# Substitutions in a minibinder against Arabidopsis Nudix hydrolase 17

The target was mitochondrial Nudix hydrolase 17 from Arabidopsis thaliana.

Target sequence: VVGCVPYRFKLSNDGKISDEVEVLVISSQKGHALMFPKGGWELDESVEEAASRECLEEAGVLGNVEHQLGKWDFLSKSRGTYYEGLMFPMLVTEQLELWPEQHVRQRIWMNVTEAREACRDWWMKEALDVLVERLSSPMNQPKEEKTMSISIETMC

Starting binder: PTLESFLEEMREIIQGFIDFTEDLVRRFKAGEISEEEFRRKFRHIQIYLAALLRRWRKELAKFLQ

In silico complex, binder last:
């Protein structure tokens, strides 16, 4: 299973991009739960292409897929088997008015706190936590150490 | 989900696409949207159709088993 956490930076009241982050959650097809986009990894695509495709099909958004947030093993109650979920962040750049699953899914932009409470699945809450920590940590930039080496604790 | 219900869903989606596209062209000809905005929305329509055909091919294959 490959999934995506679509996110955007919120505009402040003066139109500038703020540090506040919103994430896009979708309803399950039955409408009883909120989640991030996810689906099967197909043979003719990379894992990043699968993450992007699921975001497009289920949430109607496009953007830049970034470094993997992690990998989770979870039990699917509907199928009775264990799955491996690979989760990717997507910085959303475009939102479509028409998308394939718009008639069976709602999409809702939420702040991080609301999204964490709303998401049903524990492993999606953990993926969101990883994203939030990654975005809250300033990138180590060797402004003062360009003569020795570039040491980077985070890459993207 | 029957073949008949699937075909009816396809018809409704196609009609919605036609209606959306006609409205977009009308607004552009009326000067209500810029050429840049029109081109952007038209590209979104192309992306939507490609994704839709991909899903319909998979769904239709289930009825041909």
């Amino acid at each position: 299973v490959v999934g995506c956490v679509p996110y955007r930076f919120k505009l402040s009241n003066d139109g500038k991009i703020s540090d506040e982050v919103e994430v896009l959650v979708i309803s399950s097809q039955k409408g009883h739960a909120l989640m991030f986009p996810k689906g099967g990894w197909e043979l003719d695509e990379s894992v990043e292409e699968a993450a992007s495709r699921e975001c497009l099909e289920e949430a109607g958004v496009l953007g830049n897929v970034e470094h993997q947030l992690g990998k989770w093993d979870f039990l699917s109650k509907s199928r009775g088997t264990y799955y491996e979920g690979l989760m990717f962040p997507m910085l959303v750049t475009e939102q479509l008015e028409l998308w394939p699953e718009q008639h069976v899914r709602q999409r809702i932009w939420m702040n991080v706190t609301e999204a964490r409470e709303a998401c049903r699945d524990w492993w999606m809450k953990e993926a969101l936590d990883v994203l939030v920590e990654r975005l809250s940590s300033p990138m180590n930039q060797p402004k003062e150490e360009k003569t020795m080496s570039i040491s980077i604790e985070t890459m993207c | 989900p029957t073949l008949e219900s699937f075909l009816e869903e396809m018809r409704e989606i196609i009609q919605g696409f036609i209606d959306f596209t006609e409205d977009l062209v009308r607004r552009f000809k009326a000067g209500e949207i810029s050429e840049e905005e029109f081109r952007r929305k038209f590209r979104h329509i192309q992306i939507y159709l490609a994704a839709l055909l991909r899903r319909w091919r998979k769904e239709l294959a289930k009825f041909l088993q």

All structures and binding effects described here were computed, and none was measured.

## H44Y and K58D

On the binder's second helix, H44 hydrogen-bonded to the target's E94 and lay against E94 and L96, while K58 formed a salt bridge with the target's E42 near R53. Replacing them with tyrosine and aspartate was predicted to destabilize the complex greatly. No reliable pose emerged. Tyrosine may have been too bulky, or aspartate repelled by E42, but the effects could not be separated.

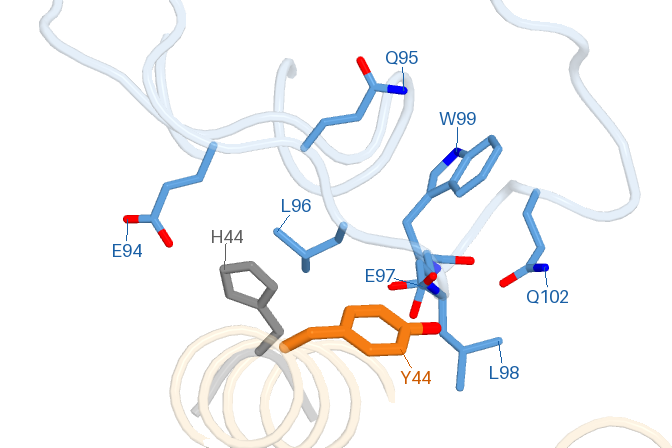
H44Y laid onto the earlier design's pose near target residues E94 to W99 and Q102, with the old side chain gray, the new one orange and the target blue. Dashes in these pictures mark polar contacts in a single prediction; the text goes by what most predictions agree on, which may be fewer bonds.

## H44N

This variant changed only the histidine that met the target's E94 and L96. The modelled complex was looser than with the starting design. Asparagine still touched L96 but lost E94, and the binder's A51 left the target's P100. New salt bridges from the binder's R57 and K58 to the target's D44 apparently did not compensate.

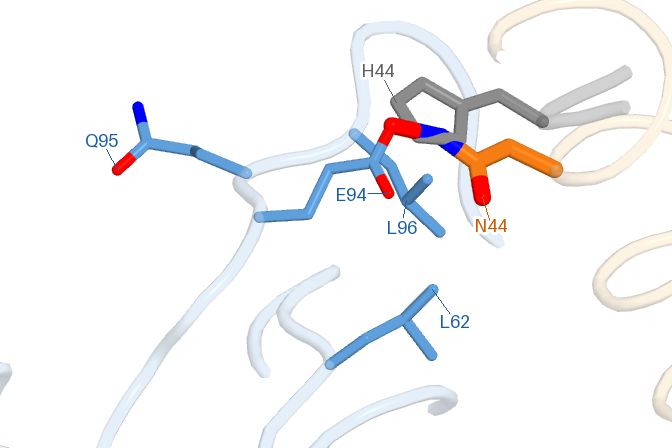
H44N with the target's L62, E94, Q95 and L96.

## A51D

A51, on the second helix, rested against the target's L56 and P100. With aspartate there, the complex was expected to be far less stable, and the binder could not be placed with confidence. The substitution probably forced a charge onto a nonpolar surface, close to the target's acidic E57.

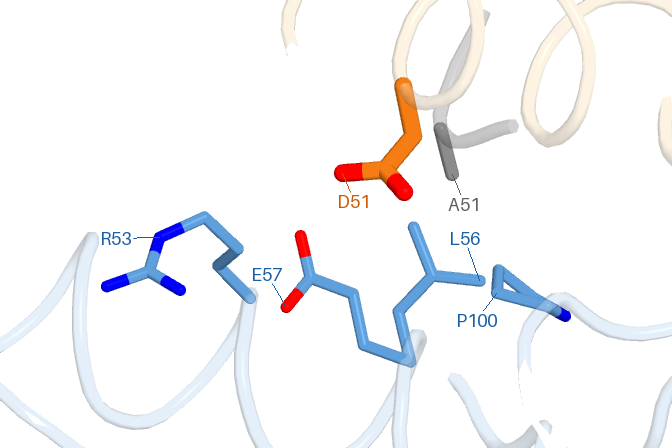
A51D with the target's R53, L56, E57 and P100.

## G16E

G16, on the first helix, had no steady contact with the target. Glutamate there made a better predicted binder, and this variant became the best design so far. The new side chain hydrogen-bonded to the target's Q102 and H103. Those bonds may have helped, as may the removal of a glycine, which tends to weaken a helix.

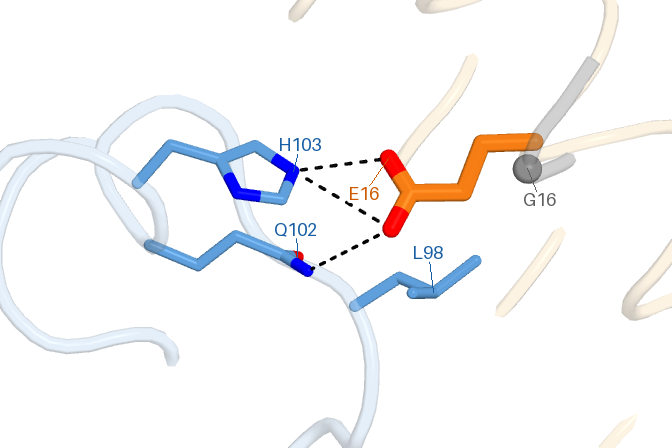
G16E with the target's L98, Q102 and H103.

## H44N with E16 present

In the best design so far, H44 still hydrogen-bonded to the target's E94 and packed against E94 and L96. This time asparagine neither helped nor hurt computed binding, and it was not kept. N44 preserved those contacts, while the binder's R40 took over the E94 salt bridge from R43. Taken together, the two asparagine variants suggested that keeping contact with E94 mattered more than having histidine itself.

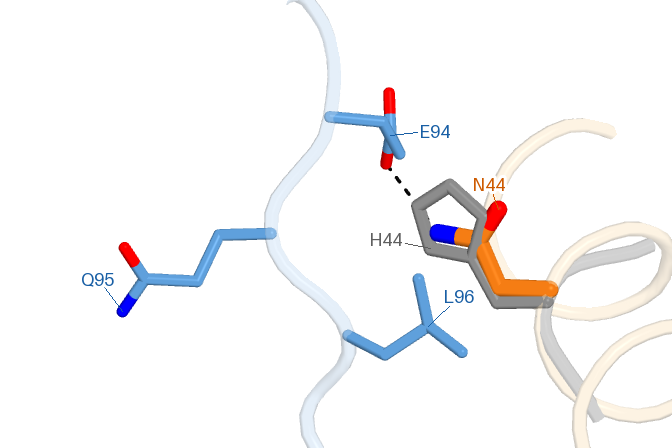
H44N with the target's E94, Q95 and L96.

## Y48E

Y48, on the second helix, lay across the target's L98, W99 and P100. The glutamate variant was predicted to have sharply lower affinity, and it yielded no dependable pose. A short, charged side chain was presumably a poor replacement for an aromatic ring on this hydrophobic loop.

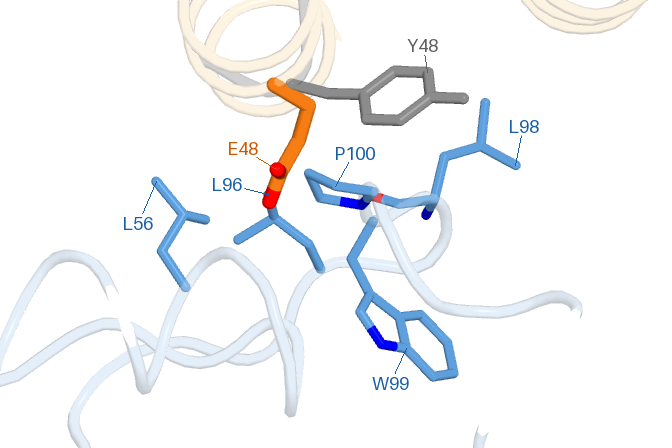
Y48E laid onto the earlier design's pose, with the target's L56, L96, L98, W99 and P100.

## Y48K

Here lysine replaced the same tyrosine against the target's L98, W99 and P100. The substitution strongly destabilized the modelled complex, again leaving the pose unresolved. Since both signs of charge fared badly, the likely problem was exchanging nonpolar packing for a group that needs water.

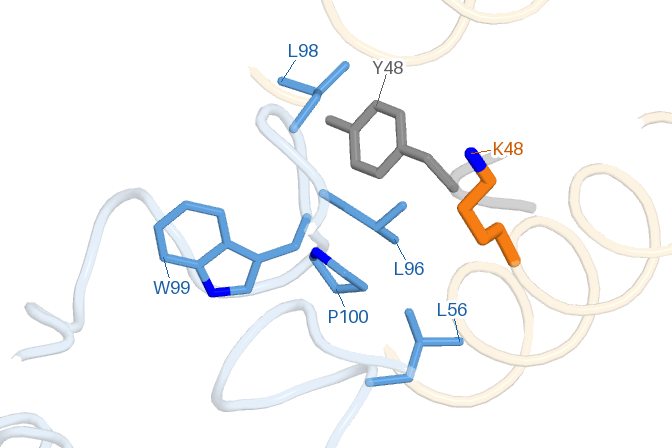
Y48K with the target's L56, L96, L98, W99 and P100.

## F6L and F20H

Both positions were on the first helix, where F6 made no steady target contact and F20 packed against the target's E97 and L98. With leucine and histidine in their places, the complex was predicted to be tighter, and this became the best design so far.

L6 stayed out of the interface, and H20 touched only L98. The binder's R55 gained packing and a salt bridge with the target's E57, and its L52 gained contact with P100. Meanwhile E16 lost its hydrogen bonds, and H44 stopped packing against E94. A slight reseating of the second helix may explain the gain, though this variant could not assign it to either substitution.

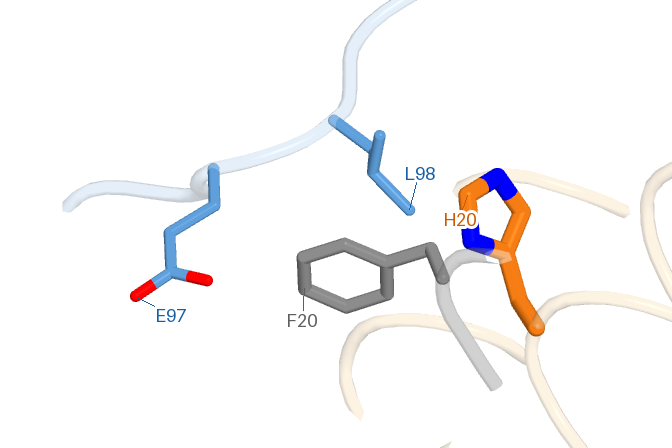
F20H with the target's E97 and L98.

## F17A

F17, also on the first helix, had no steady target contact. With alanine there, the complex was expected to be about as stable as before, and the substitution was not kept. A17 made no contact either, and the binder's A51 slipped off the target's P100. The ring seemed dispensable for binding.

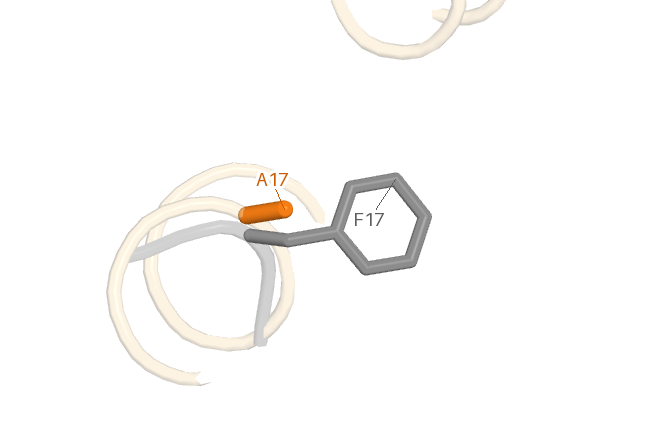
F17A, with no target residue close enough to be drawn.

## R55V

R55, on the second helix, packed against the target's E57 and E101 and formed salt bridges with them. Valine there gave a worse predicted binder and only grazed E57. It evidently lacked the length and positive charge suited to these glutamates.

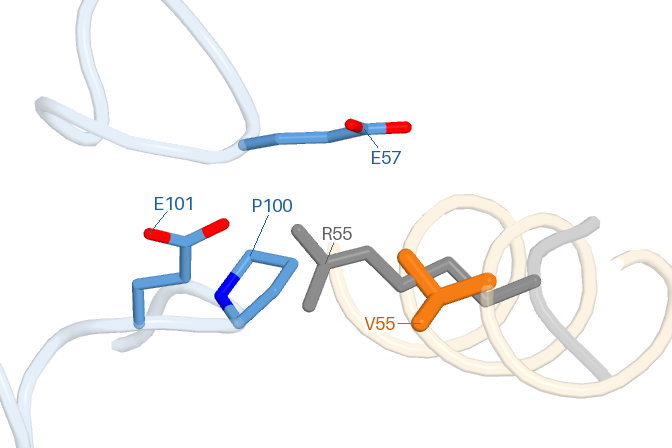
R55V with the target's E57, P100 and E101.

## H20F

This variant restored phenylalanine in place of H20, which touched the target's L98, while keeping L6. The reversal hurt computed binding. F20 regained the target's E97, the binder's E16 bonded to H103, and its I47 reached L62, but R55 lost the target's E57. This isolated a benefit of histidine at position 20, perhaps acting indirectly through the placement of R55.

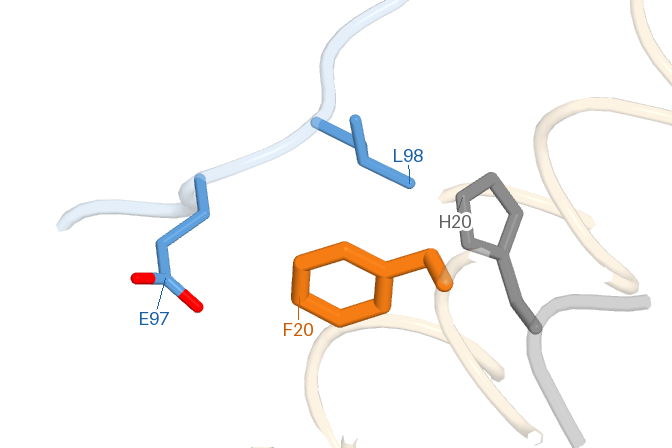
H20F with the target's E97 and L98.

## P1Q and W56N

Neither P1, at the binder's N terminus, nor W56, on its second helix, had a steady target contact. The variant carrying glutamine and asparagine was predicted to have lower affinity. The new residues also stayed clear of the target, but the binder's R55 lost E57 and its packing against E101. The tryptophan may have steadied its neighbor R55, although it was never changed alone.

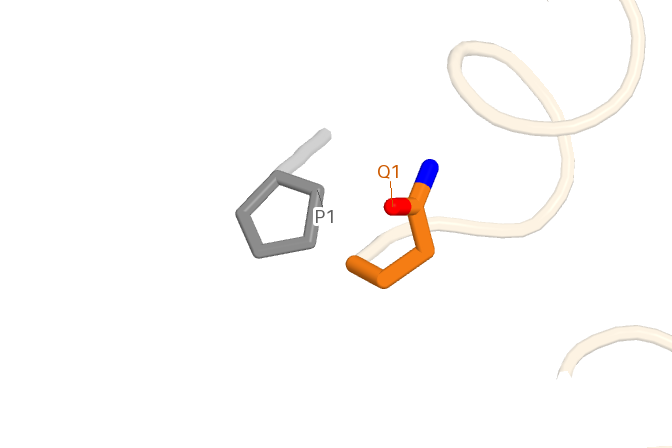
P1Q, with no target residue close enough to be drawn.

## K41R and L52I

On the second helix, K41 formed a salt bridge with the target's E97, and L52 packed against P100. Together, arginine and isoleucine destabilized the modelled complex. I52 kept P100 and the binder's I47 gained the target's L62, but R41 found no steady partner despite retaining the charge. The lost salt bridge was a plausible cause, though isoleucine could have contributed.

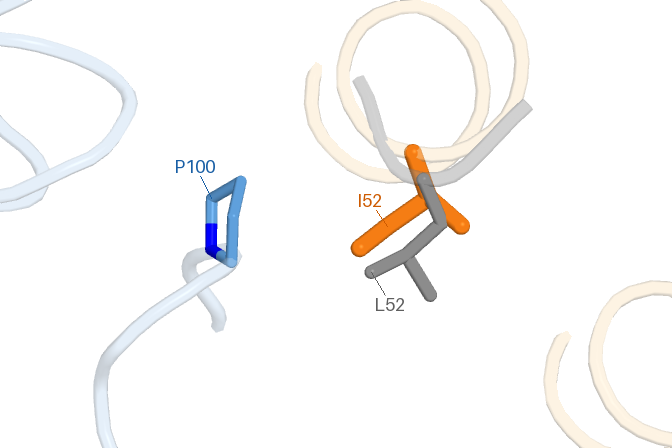
L52I with the target's P100.

## A51F and R55H

A51 touched the target's P100, and R55 paired with E57 and E101. With phenylalanine and histidine, the predicted complex was far looser than with the best design so far. F51 packed against E57 and P100, H55 made no steady contact, and the binder's L52 lost P100. The large ring may have crowded the interface, adding to the cost of removing the arginine's charge.

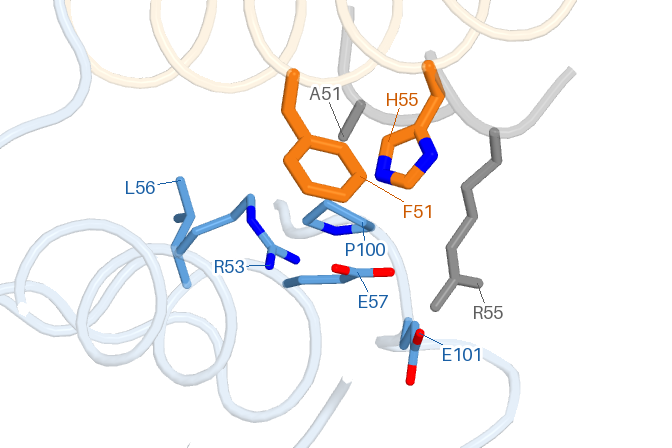
A51F and R55H with the target's R53, L56, E57, P100 and E101.

## Y48K and L52I

Y48 covered the target's L98, W99 and P100, and L52 shared P100. With lysine and isoleucine installed, the complex was expected to be much less stable, and no convincing pose was found. Y48K alone had done the same in an earlier background, so it was probably sufficient here.

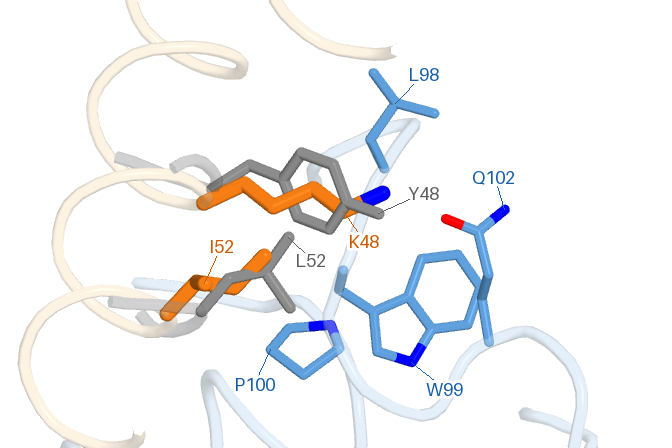
Y48K and L52I laid onto the earlier design's pose, with the target's L98, W99, P100 and Q102.

## Y48T and R55K

These substitutions replaced the tyrosine on the target's L98, W99 and P100 and the arginine between its E57 and E101. The result was a worse predicted binder, though the drop was smaller than with a charge at position 48.

T48 kept the loop contacts and hydrogen-bonded to the L98 backbone. K55 bridged to E101 but only packed against E57. The binder's E16 regained the target's H103, while A51 lost P100. Either threonine's smaller surface or the missing E57 salt bridge could have accounted for the decline.

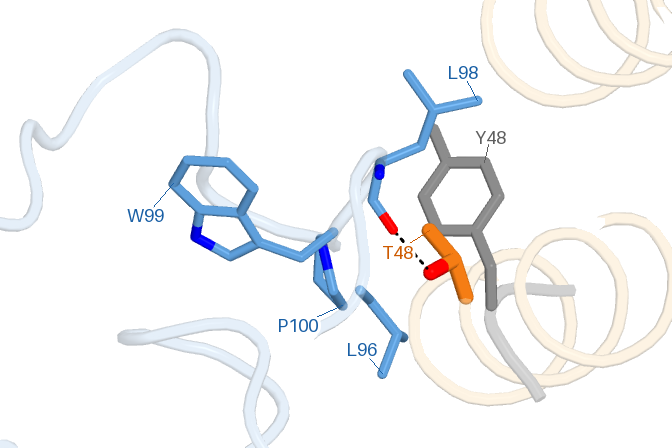
Y48T with the target's L96, L98, W99 and P100.

## I47M

I47, on the second helix, packed against the target's L56 and L96. Methionine there hurt computed binding. It gave up those leucines and touched the target's L62 instead, suggesting that the compact, branched isoleucine fitted this site better than a longer, flexible chain.

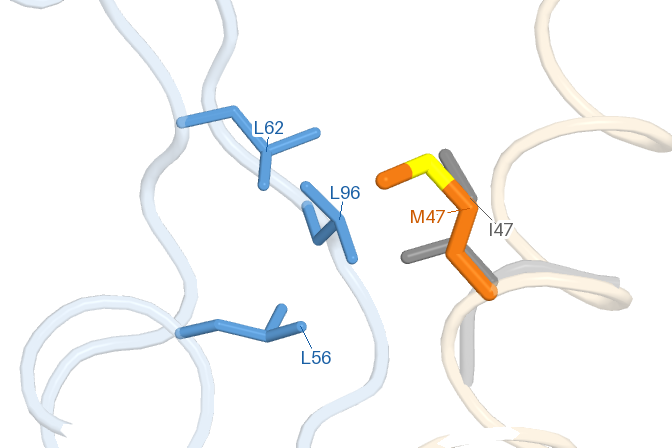
I47M with the target's L56, L62 and L96.

## L52M

L52 rested against the target's P100. The methionine variant was predicted to preserve affinity and was not carried forward. M52 kept that contact, and the binder's R54 added a salt bridge to the target's E57 without evident benefit. This position seemed less particular about hydrophobic shape than position 47.

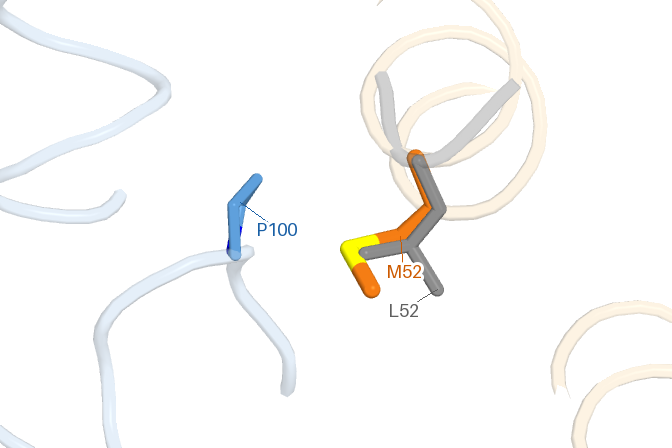
L52M with the target's P100.

## L52V and R54D

L52 touched the target's P100, while R54 formed salt bridges with the target's E42, D44 and E45 and packed against R53 despite their like charges. Valine and aspartate together severely destabilized the modelled complex.

The pose shifted, and D54 ended up near the target's negatively charged E57. V52 kept P100, but the binder's A51 lost it, and R55 lost its E57 salt bridge. Reversing the charge facing an acidic patch was the likelier cause, although neither substitution was tested alone.

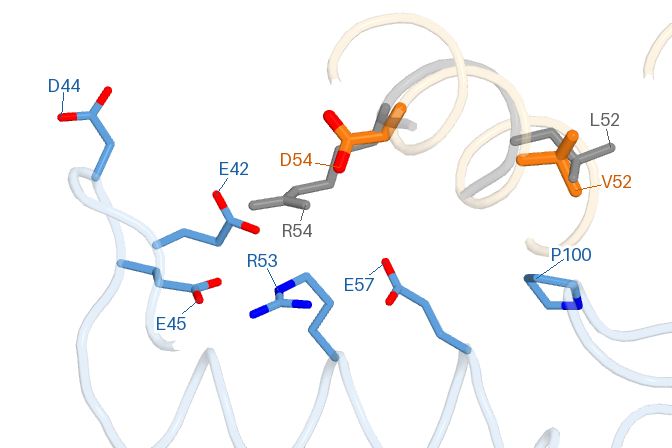
R54D and L52V with the target's E42, D44, E45, R53, E57 and P100.

## The final design

The best design overall carried F6L, G16E and F20H. It was predicted to bind far better than the starting design, with a confidently modelled interface.

Final binder: PTLESLLEEMREIIQEFIDHTEDLVRRFKAGEISEEEFRRKFRHIQIYLAALLRRWRKELAKFLQ

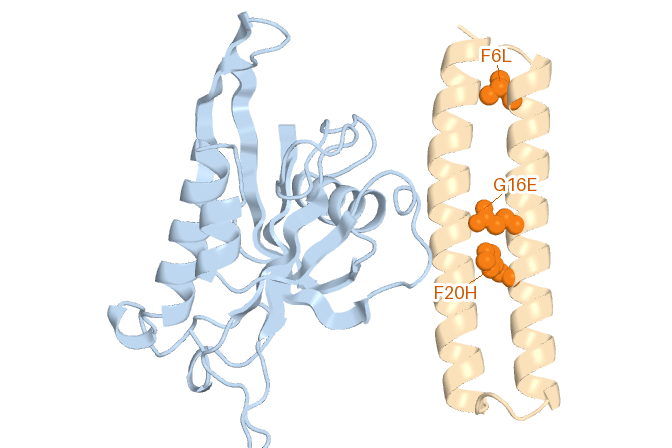
The final complex, with the target pale blue, the binder pale orange and the side chains that differ from the start as orange spheres.

## What this target wants from a binder

The predictions favored a second helix with a nonpolar center. That meant tyrosine at position 48 over the target's L98, W99 and P100, and isoleucine at 47 against L56 and L96. Beside the target's P100, they favored a small alanine at 51 and either leucine or methionine at 52.

Around this center, positive side chains met the target's acids. The binder's K41 paired with E97, R43 with E94, R54 with E42, D44 and E45, R55 with E57 and E101, and K58 with E42 and D44. Of these, only R55 was tested alone. Position 44 appeared to need a hydrogen bond to the target's E94, which histidine supplied more consistently than asparagine.

On the first helix, the predictions favored histidine over phenylalanine at 20 and glutamate over glycine at 16, even though the glutamate's hydrogen bonds did not survive into the final design. Any contribution from L6 remained unknown.

The predictions argued against charges at 48, an acid at 51 and a short, uncharged residue at 55. Less certainly, because the substitutions came in pairs, they also disfavored bulk at 44 or 51 and acids at 54 or 58.